The target is beta-microseminoprotein: MKSLLGTLVVLATFVTLCNSQCYLIPNKNVALNECQDLDGVSHPLNSVWKTKDCKECTCGQDAISCCNTAAIPVDYDTDKCQKIFNTETCTFTVVEKKDPGKTCAVTGWVL

The starting nanobody, numbered sequentially along its chain: QVQLQESGGGLVQAGGSLRLSCAASGNIFKYFATGWYRQAPGKEREFVAAINPNGITIYADSVKGRFTISRDNAKNTVYLQMNSLKPEDTAVYYCASGGNFYWGQGTQVTVSS

The two are predicted to dock like this:
Amino acid sequence: MKSLLGTLVVLATFVTLCNSQCYLIPNKNVALNECQDLDGVSHPLNSVWKTKDCKECTCGQDAISCCNTAAIPVDYDTDKCQKIFNTETCTFTVVEKKDPGKTCAVTGWVL
Amino acid sequence: QVQLQESGGGLVQAGGSLRLSCAASGNIFKYFATGWYRQAPGKEREFVAAINPNGITIYADSVKGRFTISRDNAKNTVYLQMNSLKPEDTAVYYCASGGNFYWGQGTQVTVSS
């Protein structure tokens, strides 16, 4: 019972993280031991690269796996504040919707 | 698969310093933001600091200016340098990474007055 419950919690957490932090692109070039990304660039099997929107991608046999490298703000006032992403620094900042020059407090991040 | 191991906790007098280490068994710090949470008895776990793969850091307001997070990629280790410690910093400190999927077991920091 404890082992099964612990396994289910880990699996549920992993699936949630994959849905919110990572995505998969099916690999059409399995026979060539390489992946083609969405921009048409070829990558060797098992290679790792960064995208311009700050994701870290890996070429696997079945799919390209891309995951966020940036901490994602999750605990802030979503009614008054919005998150803004900076591709130069690969960071989110959280600012007021009515005055984006003002930052909001963030008390929790998904790392 | 990936395991995080904290070290460097202990007992220290107020105003003192400690350095926590978080060692990983895999190449996680190159790909994910990594950082620290802490939990004091009877309180909710709270964010402390994080560093992303590009080296950009984030700090909770309560520790800004006193704590410094850093990373040594060669050692696959993230550090939290804690200066000017206060009794309010007493907590179990946890290392987290991989979208908060991977957590260490925690290391106790106790700051006496």
């Amino acid at each position: 019972m404890k082992s099964l419950l612990g396994t289910l919690v880990v699996l549920a957490t992993f699936v949630t993280l994959c849905n919110s932090q990572c995505y998969l692109i099916p690999n059409k070039n399995v026979a060539l031991n390489e992946c083609q990304d969405l921009d048409g660039v070829s990558h060797p099997l098992n290679s790792v690269w960064k995208t311009k929107d700050c994701k870290e991608c890996t070429c696997g046999q079945d799919a390209i796996s891309c995951c966020n490298t940036a901490a994602i703000p999750v605990d802030y006032d979503t009614d008054k504040c919005q998150k803004i992403f900076n591709t130069e620094t690969c960071t989110f900042t959280v600012v007021e919707k009515k005055d984006p020059g003002k930052t909001c407090a963030v008390t929790g991040w998904v790392l | 698969q990936v395991q995080l191991q904290e070290s460097g906790g202990g007992l220290v007098q107020a105003g003192g310093s400690l350095r926590l280490s978080c060692a990983a068994s895999g190449n996680i710090f190159k790909y994910f933001a990594t950082g620290w949470y802490r939990q004091a008895p009877g309180k909710e776990r709270e964010f402390v600091a994080a560093i992303n793969p590009n080296g950009i850091t984030i700090y909770a307001d309560s520790v800004k200016g006193r704590f410094t997070i850093s990373r040594d990629n060669a050692k696959n280790t993230v550090y939290l340098q804690m200066n000017s410690l206060k009794p309010e910093d007493t907590a179990v400190y946890y290392c987290a990474s991989g979208g908060n999927f991977y957590w260490g077991q925690g290391t106790q920091v106790t700051v006496s007055s």

All structures and effects on binding described here come from a structure prediction model, not from experiments in a laboratory.

Problem: In the starting nanobody, F32 in the CDR1 loop rests against target C67, while G99 in CDR3 only grazes target Q21, V110 and L111. What happens when F32D/G99R puts a charge at both positions?

Solution: The predicted effect is negative, and the model cannot place the variant with confidence. Burying charges without suitable partners may be costly, but this trial cannot separate the two replacements. The starting design stays.

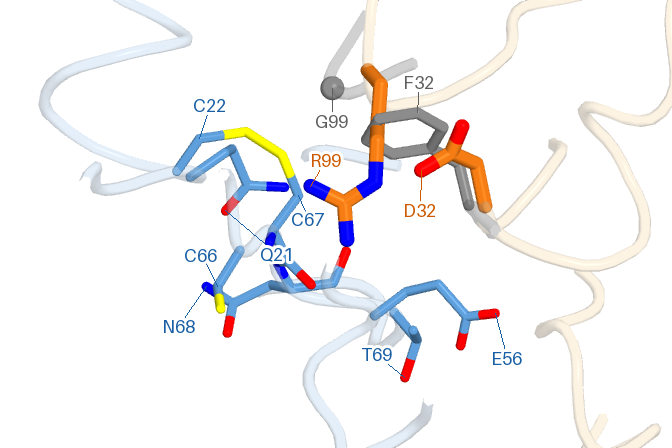
F32D/G99R is laid onto the earlier pose near target Q21, E56 and C66 to T69, with old side chains gray, new ones orange and target residues blue. Throughout, dashed lines are the polar contacts of just the one model drawn; some don't hold up in repeat predictions, and the text doesn't count them.

Problem: Binder G35 in CDR1 makes only faint contact with L111, the target's last residue. How does the design respond to the extra methyl group of G35A?

Solution: It underperforms the starting design in silico, with no reliable pose to inspect. Glycine may be useful here because it takes up so little room, or because it permits backbone shapes that alanine disfavors.

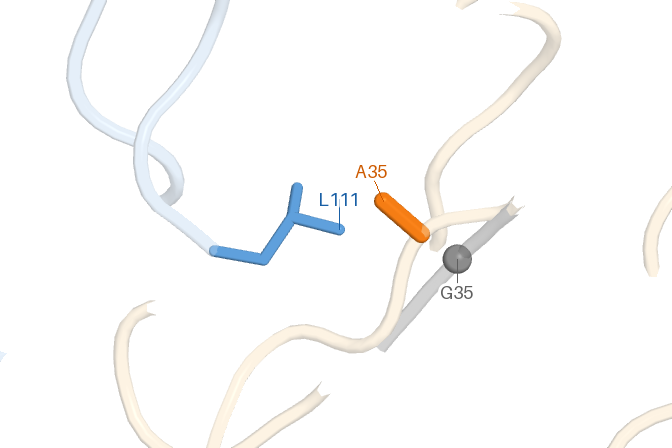
G35A is laid onto the earlier pose beside target L111.

Problem: Binder F32 lies against target C67. What does F32D do by itself, exchanging the aromatic ring for a short acidic side chain?

Solution: This replacement is expected to reduce affinity relative to the start, even without G99R, and the variant's placement is uncertain. Aspartate prefers water and probably cannot supply the nonpolar surface of the ring.

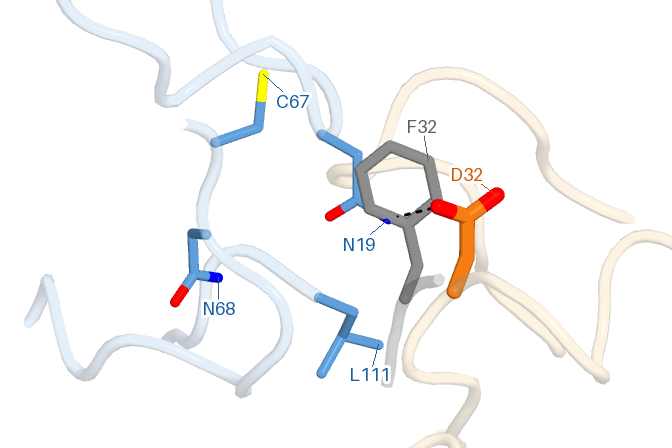
F32D is shown with target N19, C67, N68 and L111.

Problem: F32L keeps binder position 32 hydrophobic but makes it branched and smaller. How does leucine compare with the phenylalanine that touches target C67?

Solution: Leucine is inferior by the score, so F32 stays. No dependable pose emerges, but the result suggests that hydrophobicity alone is not enough and that the ring's size or flat shape matters.

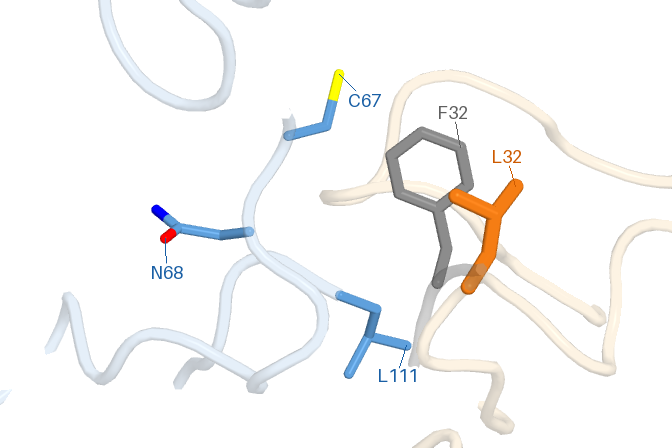
F32L is laid onto the earlier pose near target C67, N68 and L111.

Problem: In the binder's CDR2, N52 forms a hydrogen bond to the backbone of target C90. What follows when N52M swaps its polar amide for a flexible, nonpolar side chain?

Solution: The variant is predicted to bind more tightly and becomes the best design so far. M52 nestles against target A71 and T91, and binder N54 gains a hydrogen bond to the backbone of target T89. Methionine probably suits the methyl groups of A71 and T91, and the new contacts appear to outweigh the lost bond.

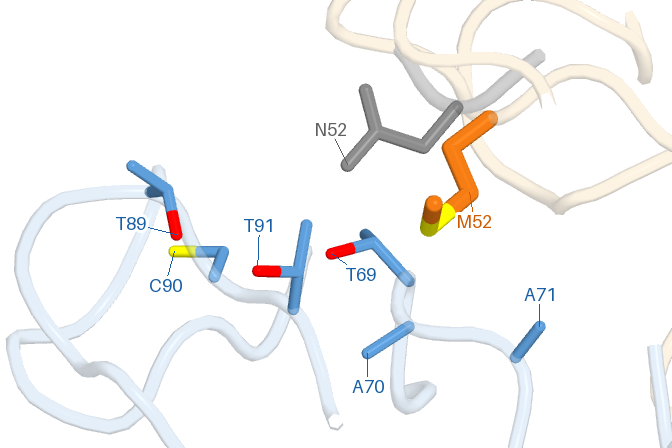
N52M is shown with target T69 to A71 and T89 to T91.

Problem: Binder A33 in CDR1 touches target A71 and L111 and shares a backbone hydrogen bond with L111, while I56 in CDR2 leans on target T91. With N52M in place, what is the effect of A33V/I56T?

Solution: The pair underperforms the best design so far in silico and gives no trustworthy pose. Branched valine could crowd the backbone pairing, or polar threonine could weaken the packing on T91. Either replacement might be responsible.

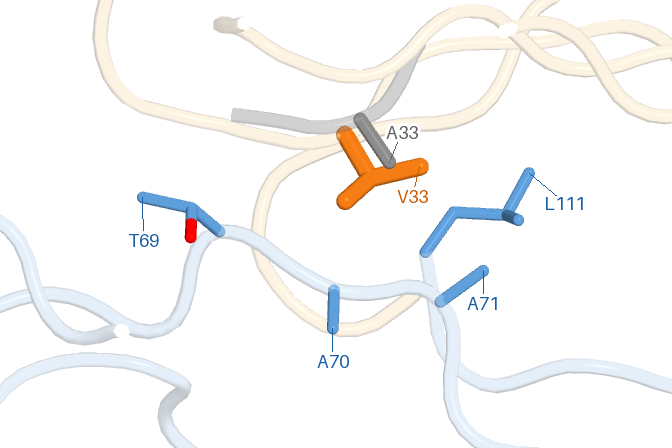
A33V is shown with target T69, A70, A71 and L111.

Problem: Binder P53 sits against target T69, and its CDR2 neighbor N54 bonds to the backbone of target T89. How does the design fare with P53G/N54H?

Solution: It is predicted to bind more weakly than the best design so far, and its position on the target is unresolved. Glycine may loosen a loop that proline holds in shape, and histidine may not reproduce the asparagine's bond, though the two effects cannot be told apart.

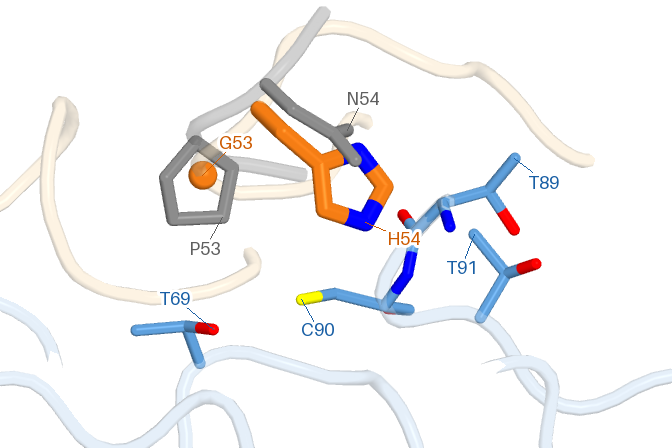
P53G/N54H is laid onto the earlier pose near target T69, T89, C90 and T91.

Problem: In the N52M design, binder G99 brushes target N19, Q21, V110 and L111. What does G99A, the smallest possible addition, do to this part of CDR3?

Solution: The predicted effect is negative, and the replacement is dropped. Without a credible pose, contacts cannot explain the result. Perhaps the loop, as it sits in this design, does not easily accommodate a methyl group.

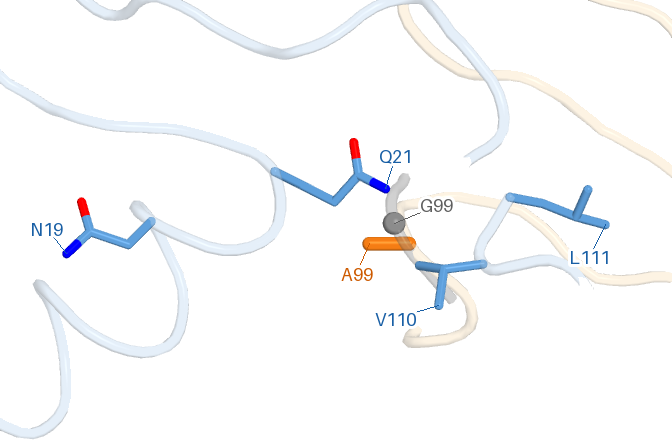
G99A is shown with target N19, Q21, V110 and L111.

Problem: Binder F32 now contacts target C22 and C67, and A50 in CDR2 meets target L111. What comes of F32I/A50Y, which removes one aromatic ring and adds another?

Solution: This variant is far inferior by the score to the N52M design and cannot be placed reliably. Losing the ring at 32 plausibly hurts, as with F32L, and tyrosine may be too bulky beside L111. How the loss divides between them is unknown.

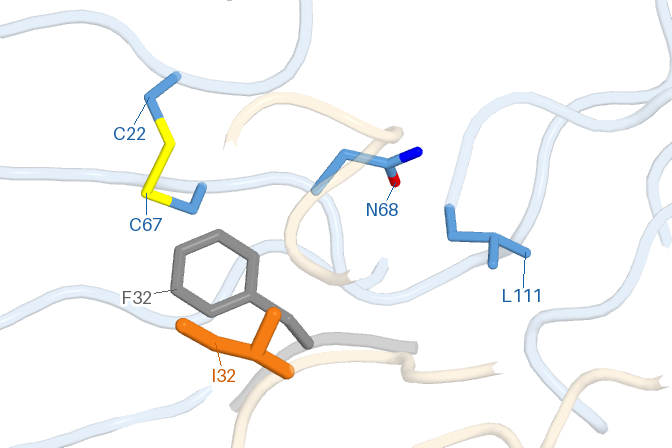
F32I is laid onto the earlier pose near target C22, C67, N68 and L111.

Problem: Binder Y31 in CDR1 lies against target V48 and E56, while F101 in CDR3 hardly reaches target N19. What happens when Y31N/F101R trades both rings for polar side chains?

Solution: The pair is expected to enhance affinity greatly, and it joins N52M in the best design so far. R101 lies against target C22 and C67, while N31 only skims target E56 and T69.

CDR1 also finds new partners. Binder F32 leaves target C22 and gains E56, N68 and T69, and binder A33 gives up target L111, pairing its backbone with T69 instead. Arginine's long side chain may fill the space by the cysteines, while the smaller residue at 31 may let F32 approach E56. Neither replacement is tested alone, so the credit belongs to the pair.

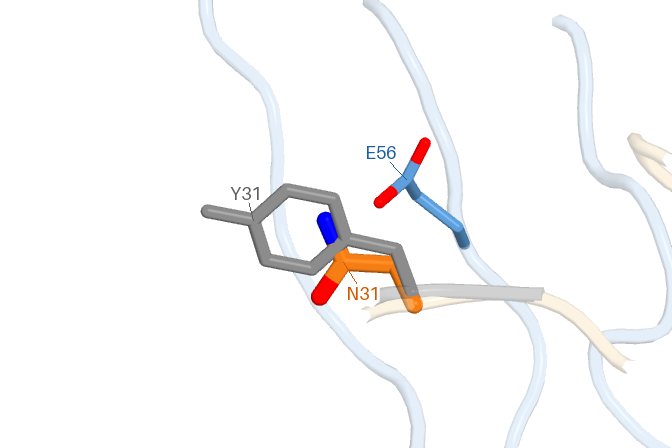
Y31N is shown beside target E56, with the old binder laid onto the new pose.

Problem: In this arrangement, binder F32 spans target E56, N68 and T69, all polar residues. How does F32T, with its small hydroxyl-bearing side chain, perform there?

Solution: It underperforms the best design so far by a wide margin in silico, and no convincing pose is found. Polar residues also offer carbon atoms and flat peptide groups to pack against, and threonine is probably too short to cover them.

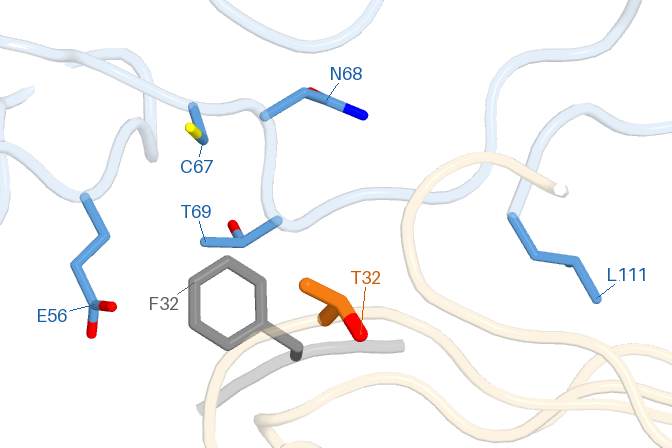
F32T is shown with target E56, C67, N68, T69 and L111.

Problem: Two of the binder's CDR1 residues make only marginal contact, N31 with target E56 and T69, and T34 with target L111. What does N31S/T34L change?

Solution: The variant is predicted to bind more weakly than the best design so far. S31 gains a hydrogen bond to target E56, but binder F32 trades target E56, N68 and T69 for Q21 and C22, and binder A33 touches target L111 again. L34 still only grazes L111. The new bond apparently does not make up for the ring's altered packing, whichever replacement causes it.

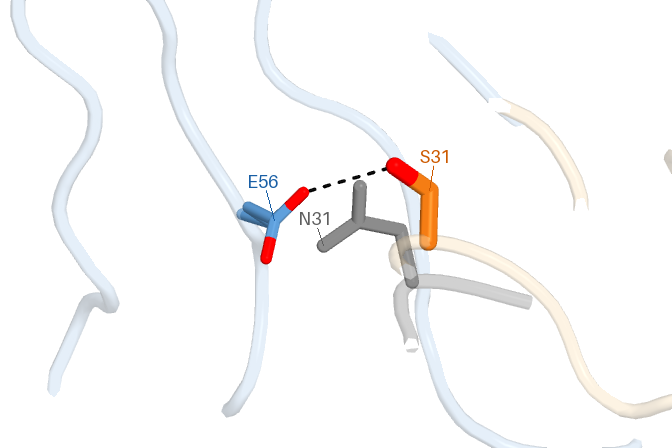
N31S is shown beside target E56, with the old binder laid onto the new pose.

Problem: Binder A33 pairs its backbone with target T69 and fits against A70 and A71, while I58 in CDR2 rests on target W109. What is the result of A33K/I58V, which lengthens one side chain and trims the other?

Solution: The predicted effect is strongly negative, with no reliable placement, and both replacements are dropped. A long, charged lysine seems hard to fit where two backbones meet, although reduced packing on W109 could also contribute.

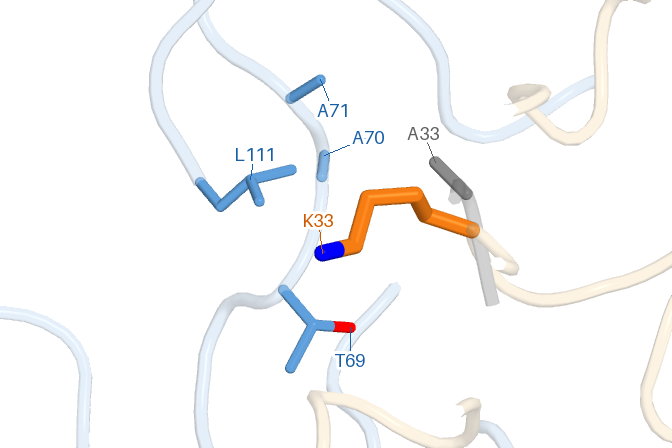
A33K is shown with target T69, A70, A71 and L111.

Problem: Binder F32 has different neighbors than at the start, namely target E56, N68 and T69. What does F32D do in this setting?

Solution: It is expected to reduce affinity sharply compared with the best design so far. The pose shifts, and D32 hydrogen bonds to target Q21. Binder A33 and framework residue Y37 lose their bonds to the backbones of target T69 and L111, respectively, although binder N100 gains one to the backbone of target W109. Loss of the ring is the likely cause, perhaps compounded by repulsion from acidic E56.

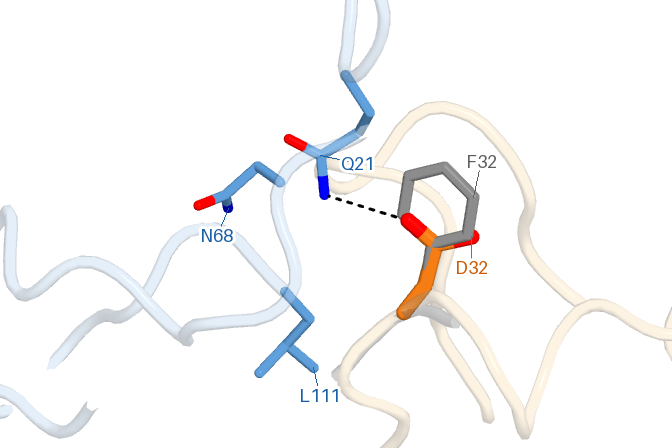
F32D is shown with target Q21, N68 and L111, with the old binder laid onto the new pose.

Problem: A33S adds just a hydroxyl group to the binder alanine that lies along target T69, A70 and A71. How does the interface respond?

Solution: Serine is far inferior by the score, so alanine stays. S33 bonds to the backbone of target A71 and both packs and pairs backbones with target L111, while binder F32 loses target E56, N68 and T69. Satisfying the hydroxyl may pull CDR1 out of its favored arrangement, at a cost that new contacts from binder I56 to target T89 and T91 do not repay.

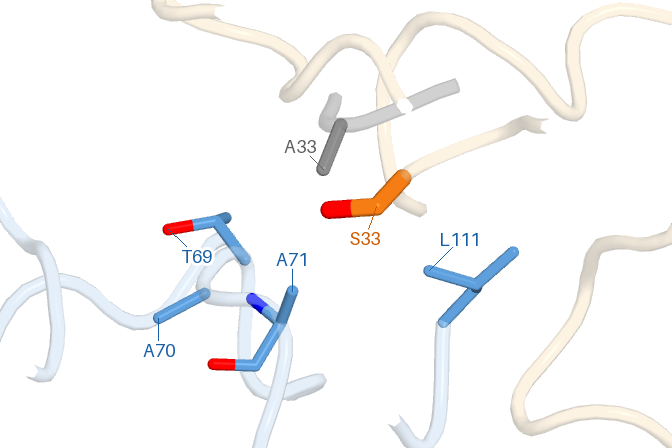
A33S is shown with target T69, A70, A71 and L111.

Problem: Binder G99 now sits loosely among target N19, Q21, C22, N68 and L111. What happens when G99I puts a large, branched side chain there?

Solution: The variant underperforms the best design so far in silico. Yet I99 contacts target Q21, N68, T69, A70, I72 and L111, and forms a backbone hydrogen bond with L111. These gains do not explain the outcome, though crowding or loop strain is possible.

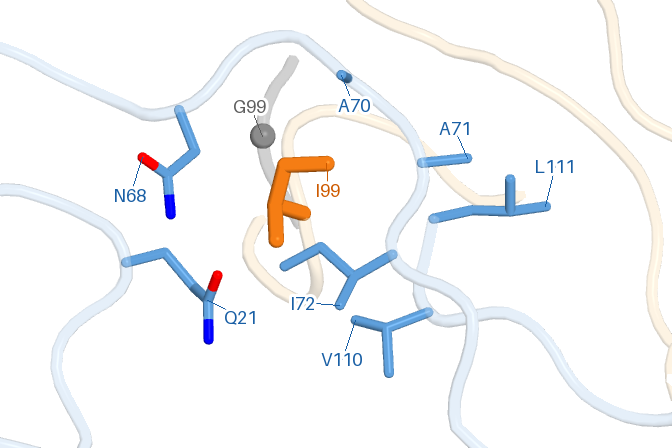
G99I is shown with target Q21, N68, A70 to I72, V110 and L111.

Problem: Binder F32 covers target E56, N68 and T69, and binder G35 just reaches target L111. What follows when F32W/G35F enlarges both CDR1 residues?

Solution: The variant is predicted to bind far more weakly than the best design so far, and its pose is too uncertain to interpret. Tryptophan may outgrow the space that phenylalanine fills, or a ring at 35 may collide with L111 or the binder itself. The trial does not distinguish these possibilities.

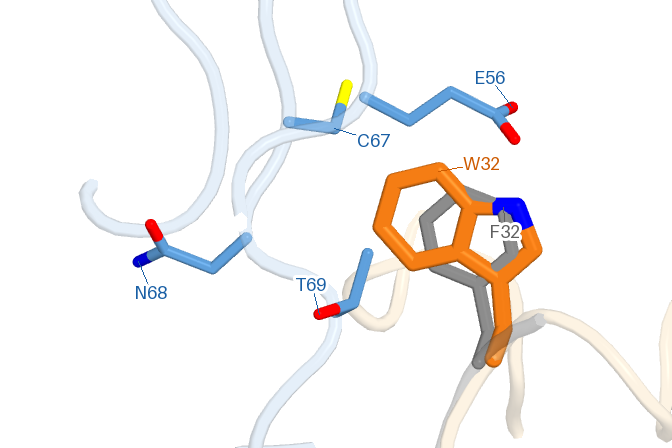
F32W is laid onto the earlier pose near target E56, C67, N68 and T69.

Problem: Binder G99 remains in light contact with target N19, Q21, C22, N68 and L111. How does G99A fare in a design that carries Y31N/N52M/F101R?

Solution: Here alanine is superior by the score and is carried into the best design so far. A99 tucks against target Q21 and C67, and its backbone hydrogen bonds to target N19. Since the same replacement is unfavorable without Y31N/F101R, that pair has probably created a space suited to a methyl group.

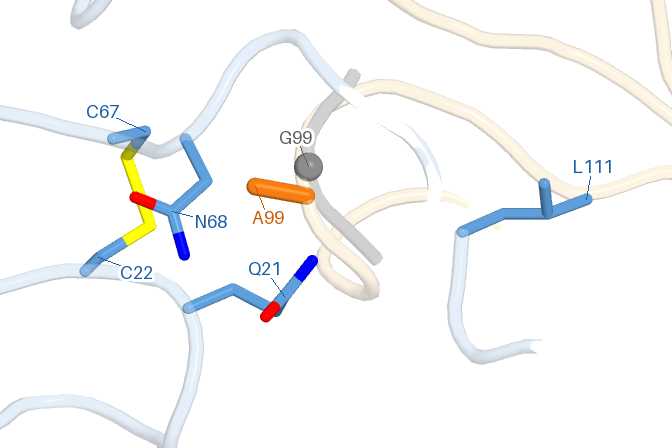
G99A is shown with target Q21, C22, C67, N68 and L111.

Problem: Binder A33 shares a backbone hydrogen bond with target T69 and rests against A70 and A71. What happens when A33G removes its methyl group?

Solution: The predicted effect is strongly negative, and alanine is kept. The pose shifts, leaving G33 with only a glancing contact to target L111. Binder F32 exchanges target E56, C67 and N68 for Q21, and framework residue F47 pairs its backbone with target T107. The methyl group probably helps hold CDR1 in register, both by packing and by limiting backbone flexibility.

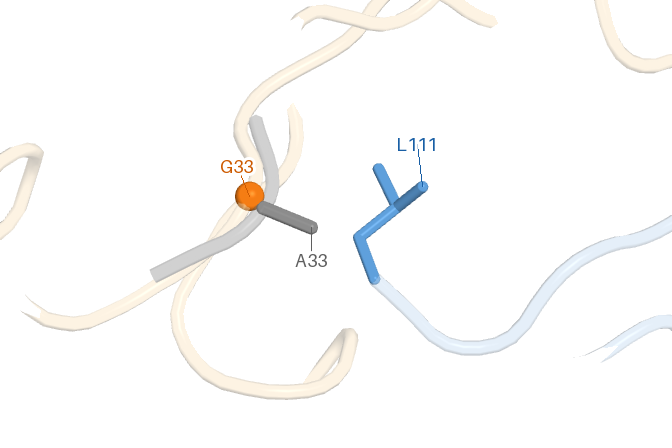
A33G is shown beside target L111, with the old binder laid onto the new pose.

The best design overall carries Y31N/N52M/G99A/F101R. It outperforms the starting nanobody by a large margin in silico, and its interface is predicted with confidence.

Its sequence is: QVQLQESGGGLVQAGGSLRLSCAASGNIFKNFATGWYRQAPGKEREFVAAIMPNGITIYADSVKGRFTISRDNAKNTVYLQMNSLKPEDTAVYYCASGANRYWGQGTQVTVSS

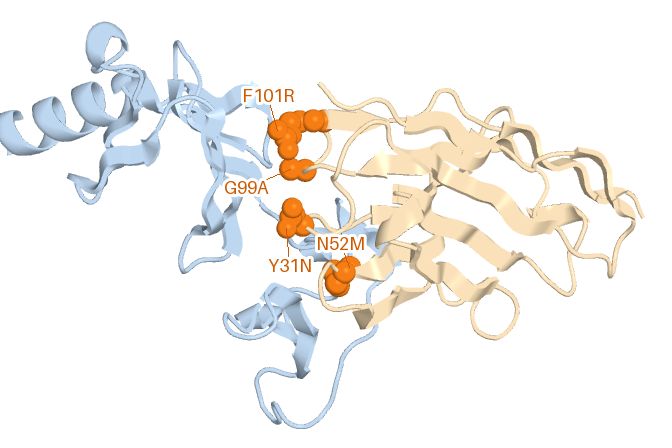
The whole final complex is shown with the target pale blue, the binder pale orange and the side chains that differ from the start as orange spheres.

Against this target, the predictions favor a binder that fits closely along target C67 to A71 and holds the end of the chain at W109 and L111. In CDR1, they prefer phenylalanine at 32, covering target E56 and C67 to T69, and alanine at 33, pairing backbones with T69. In CDR2, a flexible nonpolar side chain at 52 suits target A71 and T91. In CDR3, arginine at 101 lies against target C22 and C67 and is favored together with asparagine at 31, and alanine at 99 helps once that pair is present. Binder F47 and I58 pack against target W109, binder A50 meets L111, and binder Y37 and N100 bond to the backbone of that segment, although none of these positions is tested alone.

The predictions disfavor giving up the ring at 32, making 33 either larger or smaller, adding a side chain at 35 and putting a bulky one at 99. Extra contacts are no guarantee of improvement, especially when they draw F32 away from its partners, and a replacement that is unfavorable in one design can deserve another trial after its neighbors change.